User: How can a small helical binder cover exposed leucine, phenylalanine and proline side chains while accommodating the polar and charged groups around them? That is the problem at this site on an acyltransferase.

Target: MKVAVIQMVSSTSLSSNLAQAADLLHQAALGGAELAVLPEYFCLMGQHDADKLGIAEPFGQGPLQQFLAETARAEGLWLVGGTIPLRADGADVATAPERVFNASLAFSPDGACMARYHKIHLFRFDNGTERYDESAVLEAGSEPVTFDLDSRDGHVWRIGMSVCYDMRFPELYRAYADAGVHLLLAPSAFTYTTGQAHWEVLLRARAIENLAFVAAAAQGGQHHNGRQTWGQAMLIDPWGQVLAQRAQQAGVVLTELDFELLTACRSRLPALAHRVL

Starting minibinder: MDEAEEKVRKHLEFYFALIKIFKSLPGDDSAEAPKKLLKMARKRAKSEGKYESSRRRRRRRRRRRRR

Structure prediction before any mutation:
């Protein structure tokens, strides 16, 4: 299966970010991608944390979801839309009017929404010069989510969803190993400081310990809102090898993921079958 | 159907869908949406031309190296 992970330096402008995302997704499609993954908050790196509330959509409705569905259909891609701010469905507006999730949606090439993941582990960070508190604005999810992709390669890929800060919590990825996941997604907006120290080693560890591929889309550069993100969007095999990566700036990271390599790795080192916990 | 005609039709259908989407975005950028979409369309046409030419050059170079 050929997979693209998109790197962006999203701005404070929705229309500029959607136009750039459409262009990069078209480049991925021209490169022969079957699956493309956008980064966390691909649509908006806003000036204020509360800006996410102003663009939040109810599930199944709104221009951000329509953009993802129409682009997936037009390009013939499976599309994981990084994350968008998403309101709780079926919510009583009087009891939960402010419930907004950092949500990752998966779309089929038909434009159908196939999966919805709400980021479980919300980011908090304060080192005296940078401060981020996602829980001040957003609500945490509670459910691991997988979806199945029937690939042109003749295999059905089970794909586990995660977002950014989730990668610090190995128990989520271990639950995906129990579910038979072949590919772990990690669309992210890692801070420059912690990204430099932890990004690659965490992603490689998640691939190695679960004998799975990892696909990590990333925000990567100096943003108009003053934040700096790490980048290094990458694709990793079940042996922990970095197959492709991009240091900084917007672009497409594209490679072939070989399903038989996963089978061979799991046969050579059957550590998943040796688990006692 | 001509492959070039089909590509043009799909391209136009997608850009008409994007125009509707961009007009429905919250905030003040909606007035600039048509200009941004036109700029994206021009950039995409250039990118497609460069991509096809680059692929043809790489295929020709690989065939030479193997001979």
């Amino acid at each position: 299966m050929k997979v693209a992970v998109i790197q962006m330096v999203s701005s404070t402008s929705l229309s500029s970010n959607l136009a750039q995302a459409a262009d990069l997704l078209h480049q991925a499609a021209l490169g022969g991608a079957e699956l493309a993954v956008l980064p966390e908050y691909f649509c908006l790196m806003g000036q204020h944390d509360a800006d996410k509330l102003g663009i939040a959509e109810p599930f199944g409705q709104g221009p951000l979801q329509q953009f993802l569905a129409e682009t997936a259909r037009a390009e013939g891609l499976w599309l994981v839309g990084g994350t968008i701010p998403l309101r709780a469905d079926g919510a009583d507006v009087a009891t939960a009017p402010e419930r907004v999730f950092n949500a990752s949606l998966a779309f089929s090439p038909d434009g159908a929404c196939m999966a919805r993941y709400h980021k479980i582990h919300l980011f908090r960070f304060d080192n005296g010069t940078e401060r981020y508190d996602e829980s001040a604005v957003l609500e945490a999810g509670s459910e691991p989510v997988t979806f199945d992709l029937d690939s042109r390669d003749g295999h059905v890929w089970r794909i586990g969803m995660s977002v950014c800060y989730d990668m610090r919590f190995p128990e989520l990825y271990r639950a995906y190993a129990d579910a038979g996941v072949h590919l772990l997604l990690a669309p992210s907006a890692f801070t420059y400081t912690t990204g430099q120290a932890h990004w690659e080693v965490l992603l490689r560890a998640r691939a190695i310990e679960n004998l799975a591929f990892v696909a990590a889309a990333a925000q990567g550069g100096q943003h108009h809102n003053g934040r700096q993100t790490w980048g290094q969007a990458m694709l990793i095999d079940p042996w922990g090898q970095v197959l492709a990566q991009r240091a900084q700036q917007a672009g497409v990271v594209l490679t072939e993921l070989d399903f038989e390599l996963l089978t061979a790795c799991r046969s050579r080192l059957p550590a998943l079958a040796h688990r006692v916990l | 159907m001509d492959e070039a005609e089909e590509k043009v039709r799909k391209h136009l259908e997608f850009y008409f869908a994007l125009i509707k989407i961009f007009k429905s975005l919250p905030g003040d950028d909606s007035a600039e949406a048509p200009k941004k979409l036109l700029k994206m369309a021009r950039k995409r046409a250039k990118s497609e031309g460069k991509y096809e030419s680059s692929r043809r050059r790489r295929r020709r170079r690989r065939r030479r190296r193997r001979r």

Reply: The site is mostly helical, so the binder has to fit against its ridges and grooves. All structures and binding outcomes here come from computation, not measurement. Each step mutates the parent, the best binder so far.

User: What does p.Leu25Ala + p.Pro26Leu do? In the binder's loop, Leu25 touches target Leu14, Ser15, Leu18 and Pro63, and Pro26 touches target Leu14 and Ile55.

Reply: The variant scores far below the parent and has no reliable modelled placement. Alanine probably leaves the nonpolar patch underfilled, while losing proline may loosen the loop.

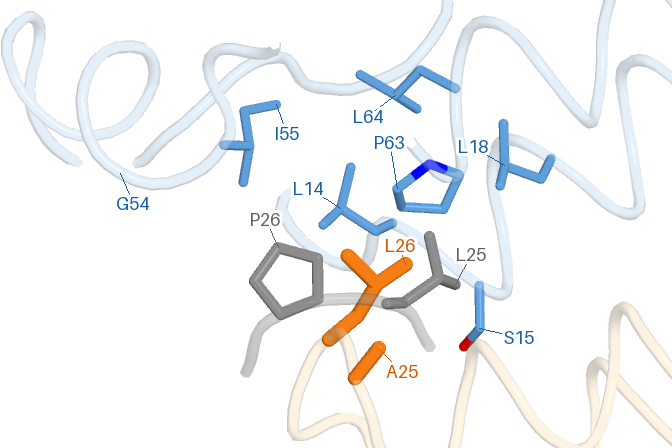
p.Leu25Ala + p.Pro26Leu near target Leu14, Leu18 and Ile55, with old side chains gray, new ones orange and target residues blue. Dashes in these pictures mark polar contacts in a single prediction; the discussion ignores those that don't recur across predictions.

User: And p.Arg44Lys + p.Glu48Tyr, in the second helix? Arg44 touches target His26 and forms a salt bridge with Glu75; Glu48 hydrogen-bonds to the same histidine.

Reply: This is a poorer predicted binder. Lys44 still meets His26 but loses the bridge, and Tyr48 finds no lasting partner. Either lost polar interaction could be responsible.

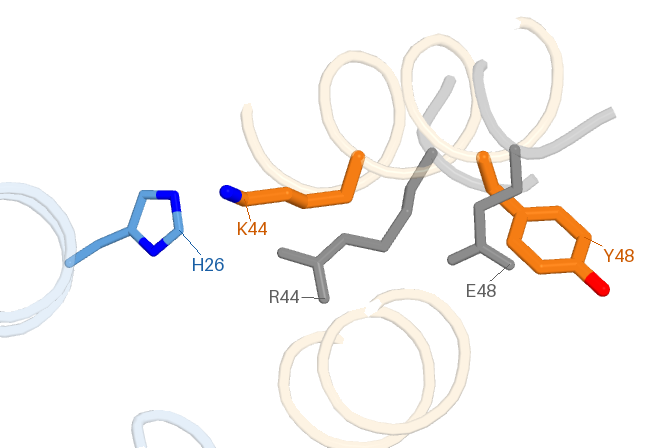
p.Arg44Lys + p.Glu48Tyr near target His26, with the old binder overlaid on the new pose.

User: Phe22, in the first helix, rests against target Ser15, Leu18 and Ala19. What about p.Phe22Met?

Reply: It is expected to enhance affinity and becomes the parent. Methionine keeps those partners while the binder shifts, bringing Leu37 onto target Ala19 and Met40 onto target Asp23, though contacts with target Glu70 fall away. A flexible chain may settle here more easily than a rigid ring.

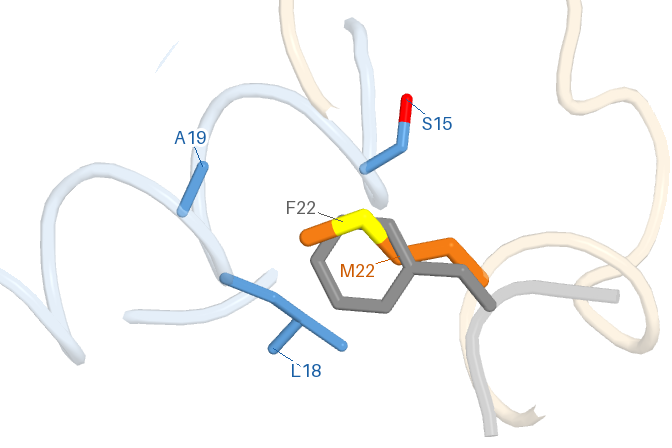
p.Phe22Met beside target Ser15, Leu18 and Ala19.

User: How does p.Ala17Lys + p.Lys36Asn + p.Glu48Asp fare? Ala17 and Glu48 now lack stable contacts, and Lys36 grazes target Ala19, Gln20 and Asp23.

Reply: It scores below the parent. Lys17 gains a salt bridge to target Glu70 and Asp48 brushes target His26 and Leu30, but Asn36 has no steady partner and Met40 leaves target Ala22. An exposed ion pair may be too little compensation.

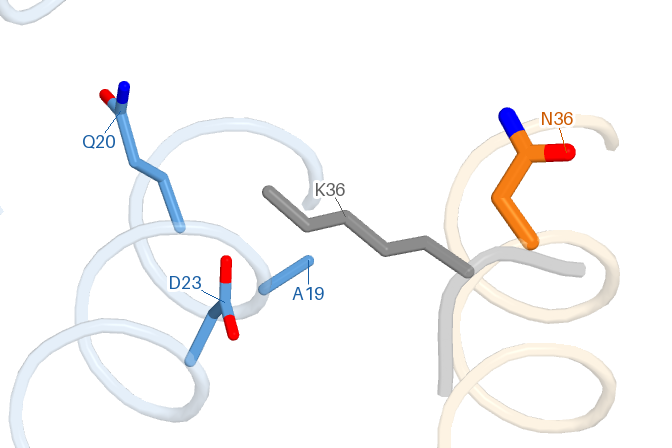
p.Lys36Asn near target Ala19, Gln20 and Asp23.

User: What about p.Tyr15Phe + p.Leu25Glu? Binder Tyr15 skims target Glu75, and Leu25 covers the patch around target Leu14 and Leu18.

Reply: Predicted binding falls sharply, with no dependable docked arrangement. Burying a carboxylate among leucines is the likelier cause, although the two mutations aren't separated.

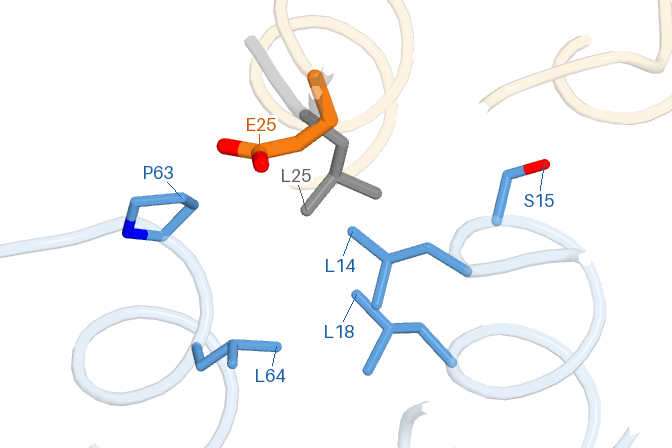
p.Leu25Glu by target Leu14, Leu18 and Pro63.

User: And p.Ala33Val + p.Glu48Asp? In the second helix, Ala33 sits against target Ser15, while Glu48 has no regular partner.

Reply: The pair is expected to reduce affinity. Asp48 hydrogen-bonds to target His26, but Val33 only grazes Ser15, the binder moves, and Leu37 loses target Ala19. Branched valine may be too bulky for this close approach.

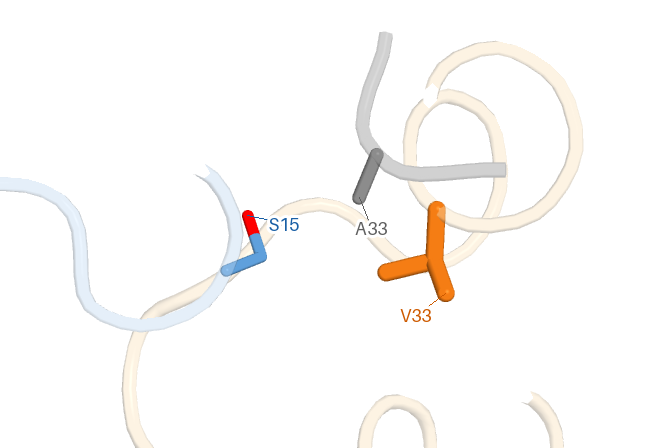
p.Ala33Val at target Ser15, with the old binder superposed on the new pose.

User: Lys7, in the first helix, makes no stable target contact. What does p.Lys7Arg do?

Reply: It scores about level with the parent, which stays. Arginine also finds no partner, consistent with a like-charged swap away from the interface.

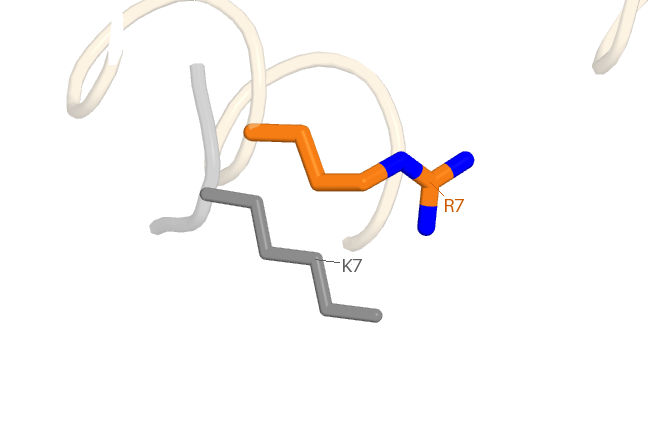
p.Lys7Arg, with no target residue near enough to draw.

User: Met40, in the second helix, lies against target Ala22 and Asp23. How about p.Met40Leu?

Reply: Leucine makes a poorer predicted binder. It keeps only Asp23, and binder Ala33 and Leu37 lose their contacts, though Lys36 gains hydrogen bonds to target Ser15 and Ser16. Methionine's longer, unbranched chain probably seats this helix better.

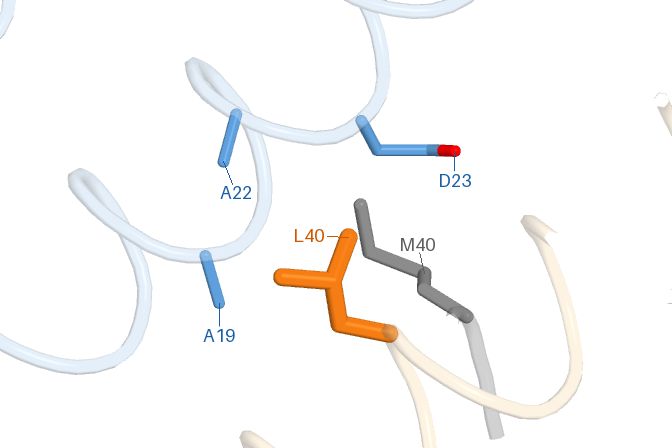
p.Met40Leu beside target Ala19, Ala22 and Asp23.

User: What happens with p.Leu25Arg + p.Asp28Ala + p.Ala33Asp? Leu25 fills the nonpolar patch, Asp28 hydrogen-bonds to target Ser15, and Ala33 touches that serine.

Reply: The result scores far below the parent, and its position on the target is uncertain. Charge on the patch, a lost hydrogen bond and crowding at Ser15 could each contribute.

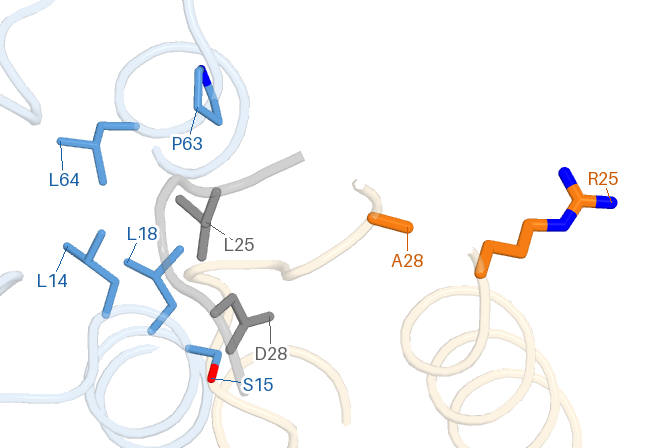
p.Leu25Arg + p.Asp28Ala near target Leu14, Ser15 and Leu18, with the variant overlaid on the parent's pose.

User: And p.Ile21Thr + p.Leu25Ile + p.Arg44Leu? Ile21 meets target Pro63, Gln66 and Phe67, Leu25 spans the patch, and Arg44 engages target His26 and Glu75.

Reply: Expected affinity drops. Thr21 retains only Pro63, Ile25 only target Leu14 and Pro63, and Leu44 hardly reaches His26. Binder Pro26 also loses its contacts. His11 gains a hydrogen bond to target Glu75, but the thinner packing probably outweighs it.

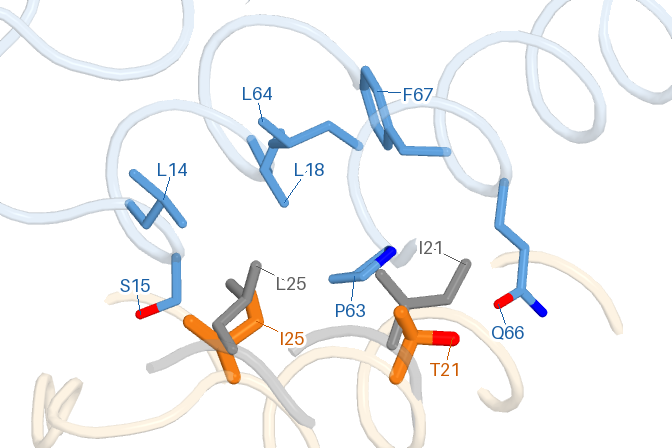
p.Ile21Thr + p.Leu25Ile near target Leu14, Leu18, Pro63 and Phe67.

User: What about p.Phe14Tyr + p.Ser24Ala + p.Ser30Pro? In the first helix, Phe14 lies on target Glu70, Thr71 and Ala74, and Ser24 brushes target Pro63. Loop residue Ser30 hydrogen-bonds to target Ser16.

Reply: The combination is a poorer predicted binder. Tyr14 adds a hydrogen bond to Thr71 and Ala24 settles against Pro63, but Pro30 loses Ser16, and binder Ala33, Leu37 and Met40 shed contacts. Proline may distort the lead into the second helix.

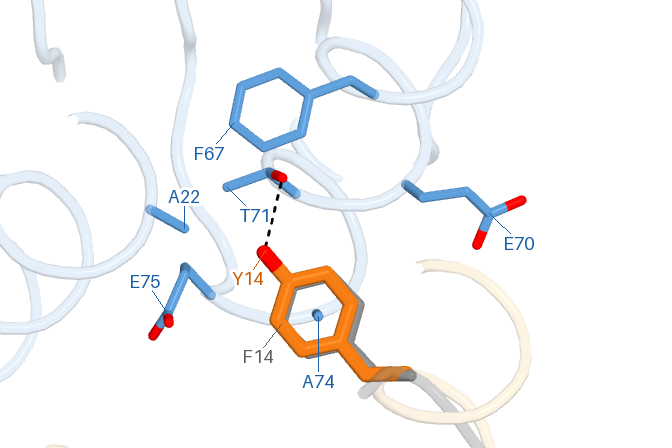
p.Phe14Tyr near target Glu70, Thr71 and Ala74.

User: How does p.Phe14Gln + p.Ile21Val do? Phe14 covers target Glu70, Thr71 and Ala74; Ile21 covers target Pro63, Gln66 and Phe67.

Reply: It is expected to reduce affinity greatly, and no credible bound arrangement emerges. Removing a ring and shortening isoleucine together probably strips too much nonpolar surface from the first helix.

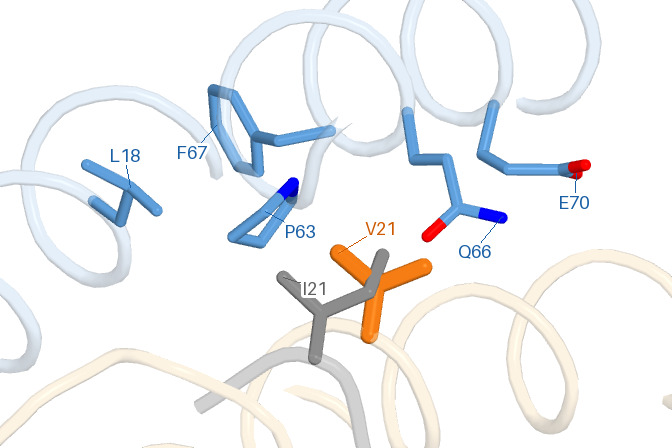
p.Ile21Val by target Pro63, Gln66 and Phe67.

User: And p.Asp2Thr + p.Phe14Tyr? Asp2, at the binder's N-terminus, has no steady contact, while Phe14 rests on target Glu70, Thr71 and Ala74.

Reply: This scores above the parent and replaces it. Tyr14 keeps the ring's contacts and hydrogen-bonds to Thr71, while Thr2 remains unengaged. The hydroxyl is a plausible cause, but tyrosine is never tried alone, and the same bond appears in the earlier losing combination.

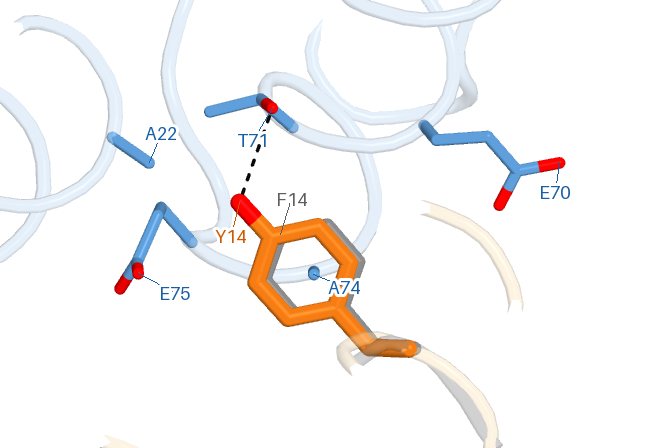
p.Phe14Tyr beside target Glu70, Thr71 and Ala74.

User: Lys36 lightly touches target Ala19, Gln20 and Asp23. What does p.Lys36Asn do alone?

Reply: It scores below the parent. The shorter asparagine has no lasting contact, and may forfeit a loose attraction to Asp23.

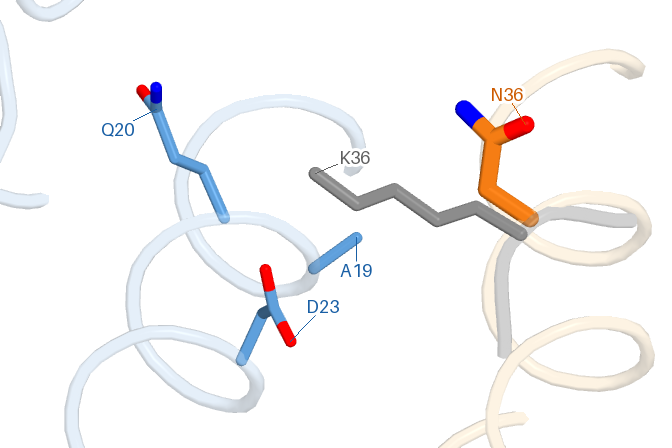
p.Lys36Asn alongside target Ala19, Gln20 and Asp23.

User: What about p.His11Thr + p.Ser24Lys + p.Lys36Asn? His11 has no stable partner, Ser24 skims target Pro63, and Lys36 grazes target Ala19, Gln20 and Asp23.

Reply: Together they give a better predicted binder, the new parent. Lys24 lies against Pro63, perhaps through its hydrocarbon stem, while Thr11 and Asn36 make no steady contact. Since Asn36 alone is unfavorable, the gain probably comes from one or both of its companions.

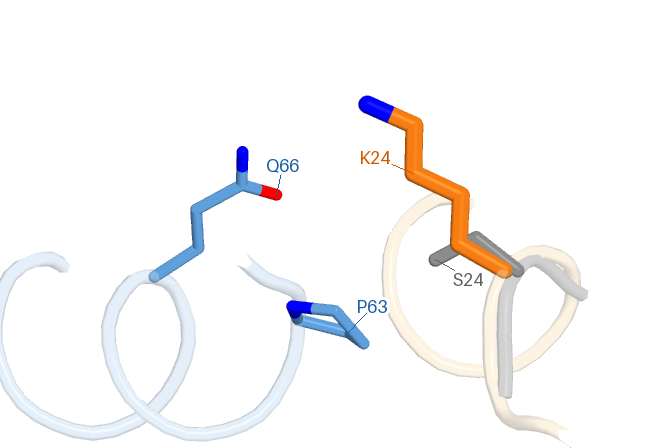
p.Ser24Lys near target Pro63 and Gln66.

User: Which design is best overall?

Reply: This latest parent, carrying p.Asp2Thr + p.His11Thr + p.Phe14Tyr + p.Phe22Met + p.Ser24Lys + p.Lys36Asn. It scores far above the start, with a confidently modelled interface.

Final minibinder: MTEAEEKVRKTLEYYFALIKIMKKLPGDDSAEAPKNLLKMARKRAKSEGKYESSRRRRRRRRRRRRR

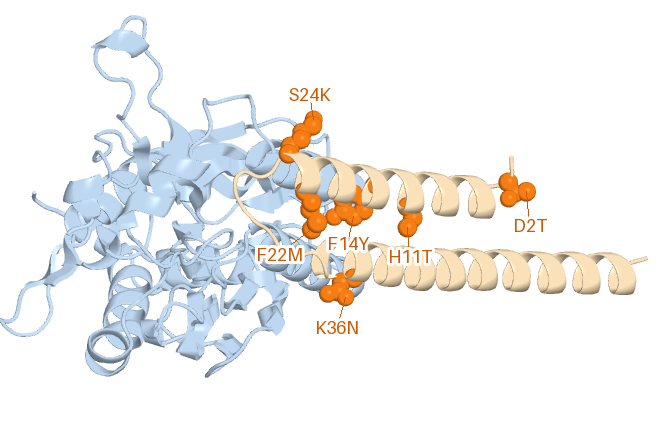
The final complex, with the target pale blue, the binder pale orange and mutated side chains as orange spheres.

User: So what does this target want from a binder?

Reply: The predictions favor a nonpolar core: binder Leu18 and Ile21 against target Phe67, flexible Met22 by target Leu18 and Ala19, and Leu25 and Pro26 over target Leu14. They also favor an aromatic ring at binder position 14, possibly tyrosine for its bond to target Thr71, and perhaps a long chain at 24 against target Pro63.

Around that core, the preferred design has Asp29 and Ser30 hydrogen-bonding along target residues 14 to 16, small Ala33 by target Ser15, Leu37 on target Ala19, methionine rather than leucine at 40, and Arg44 reaching target His26 and Glu75.

The predictions argue against shrinking or charging position 25, trimming 14 and 21, enlarging 33 or putting proline at 30, although all of these occur only in combinations. A new hydrogen bond or salt bridge does not seem worth the loss of existing packing.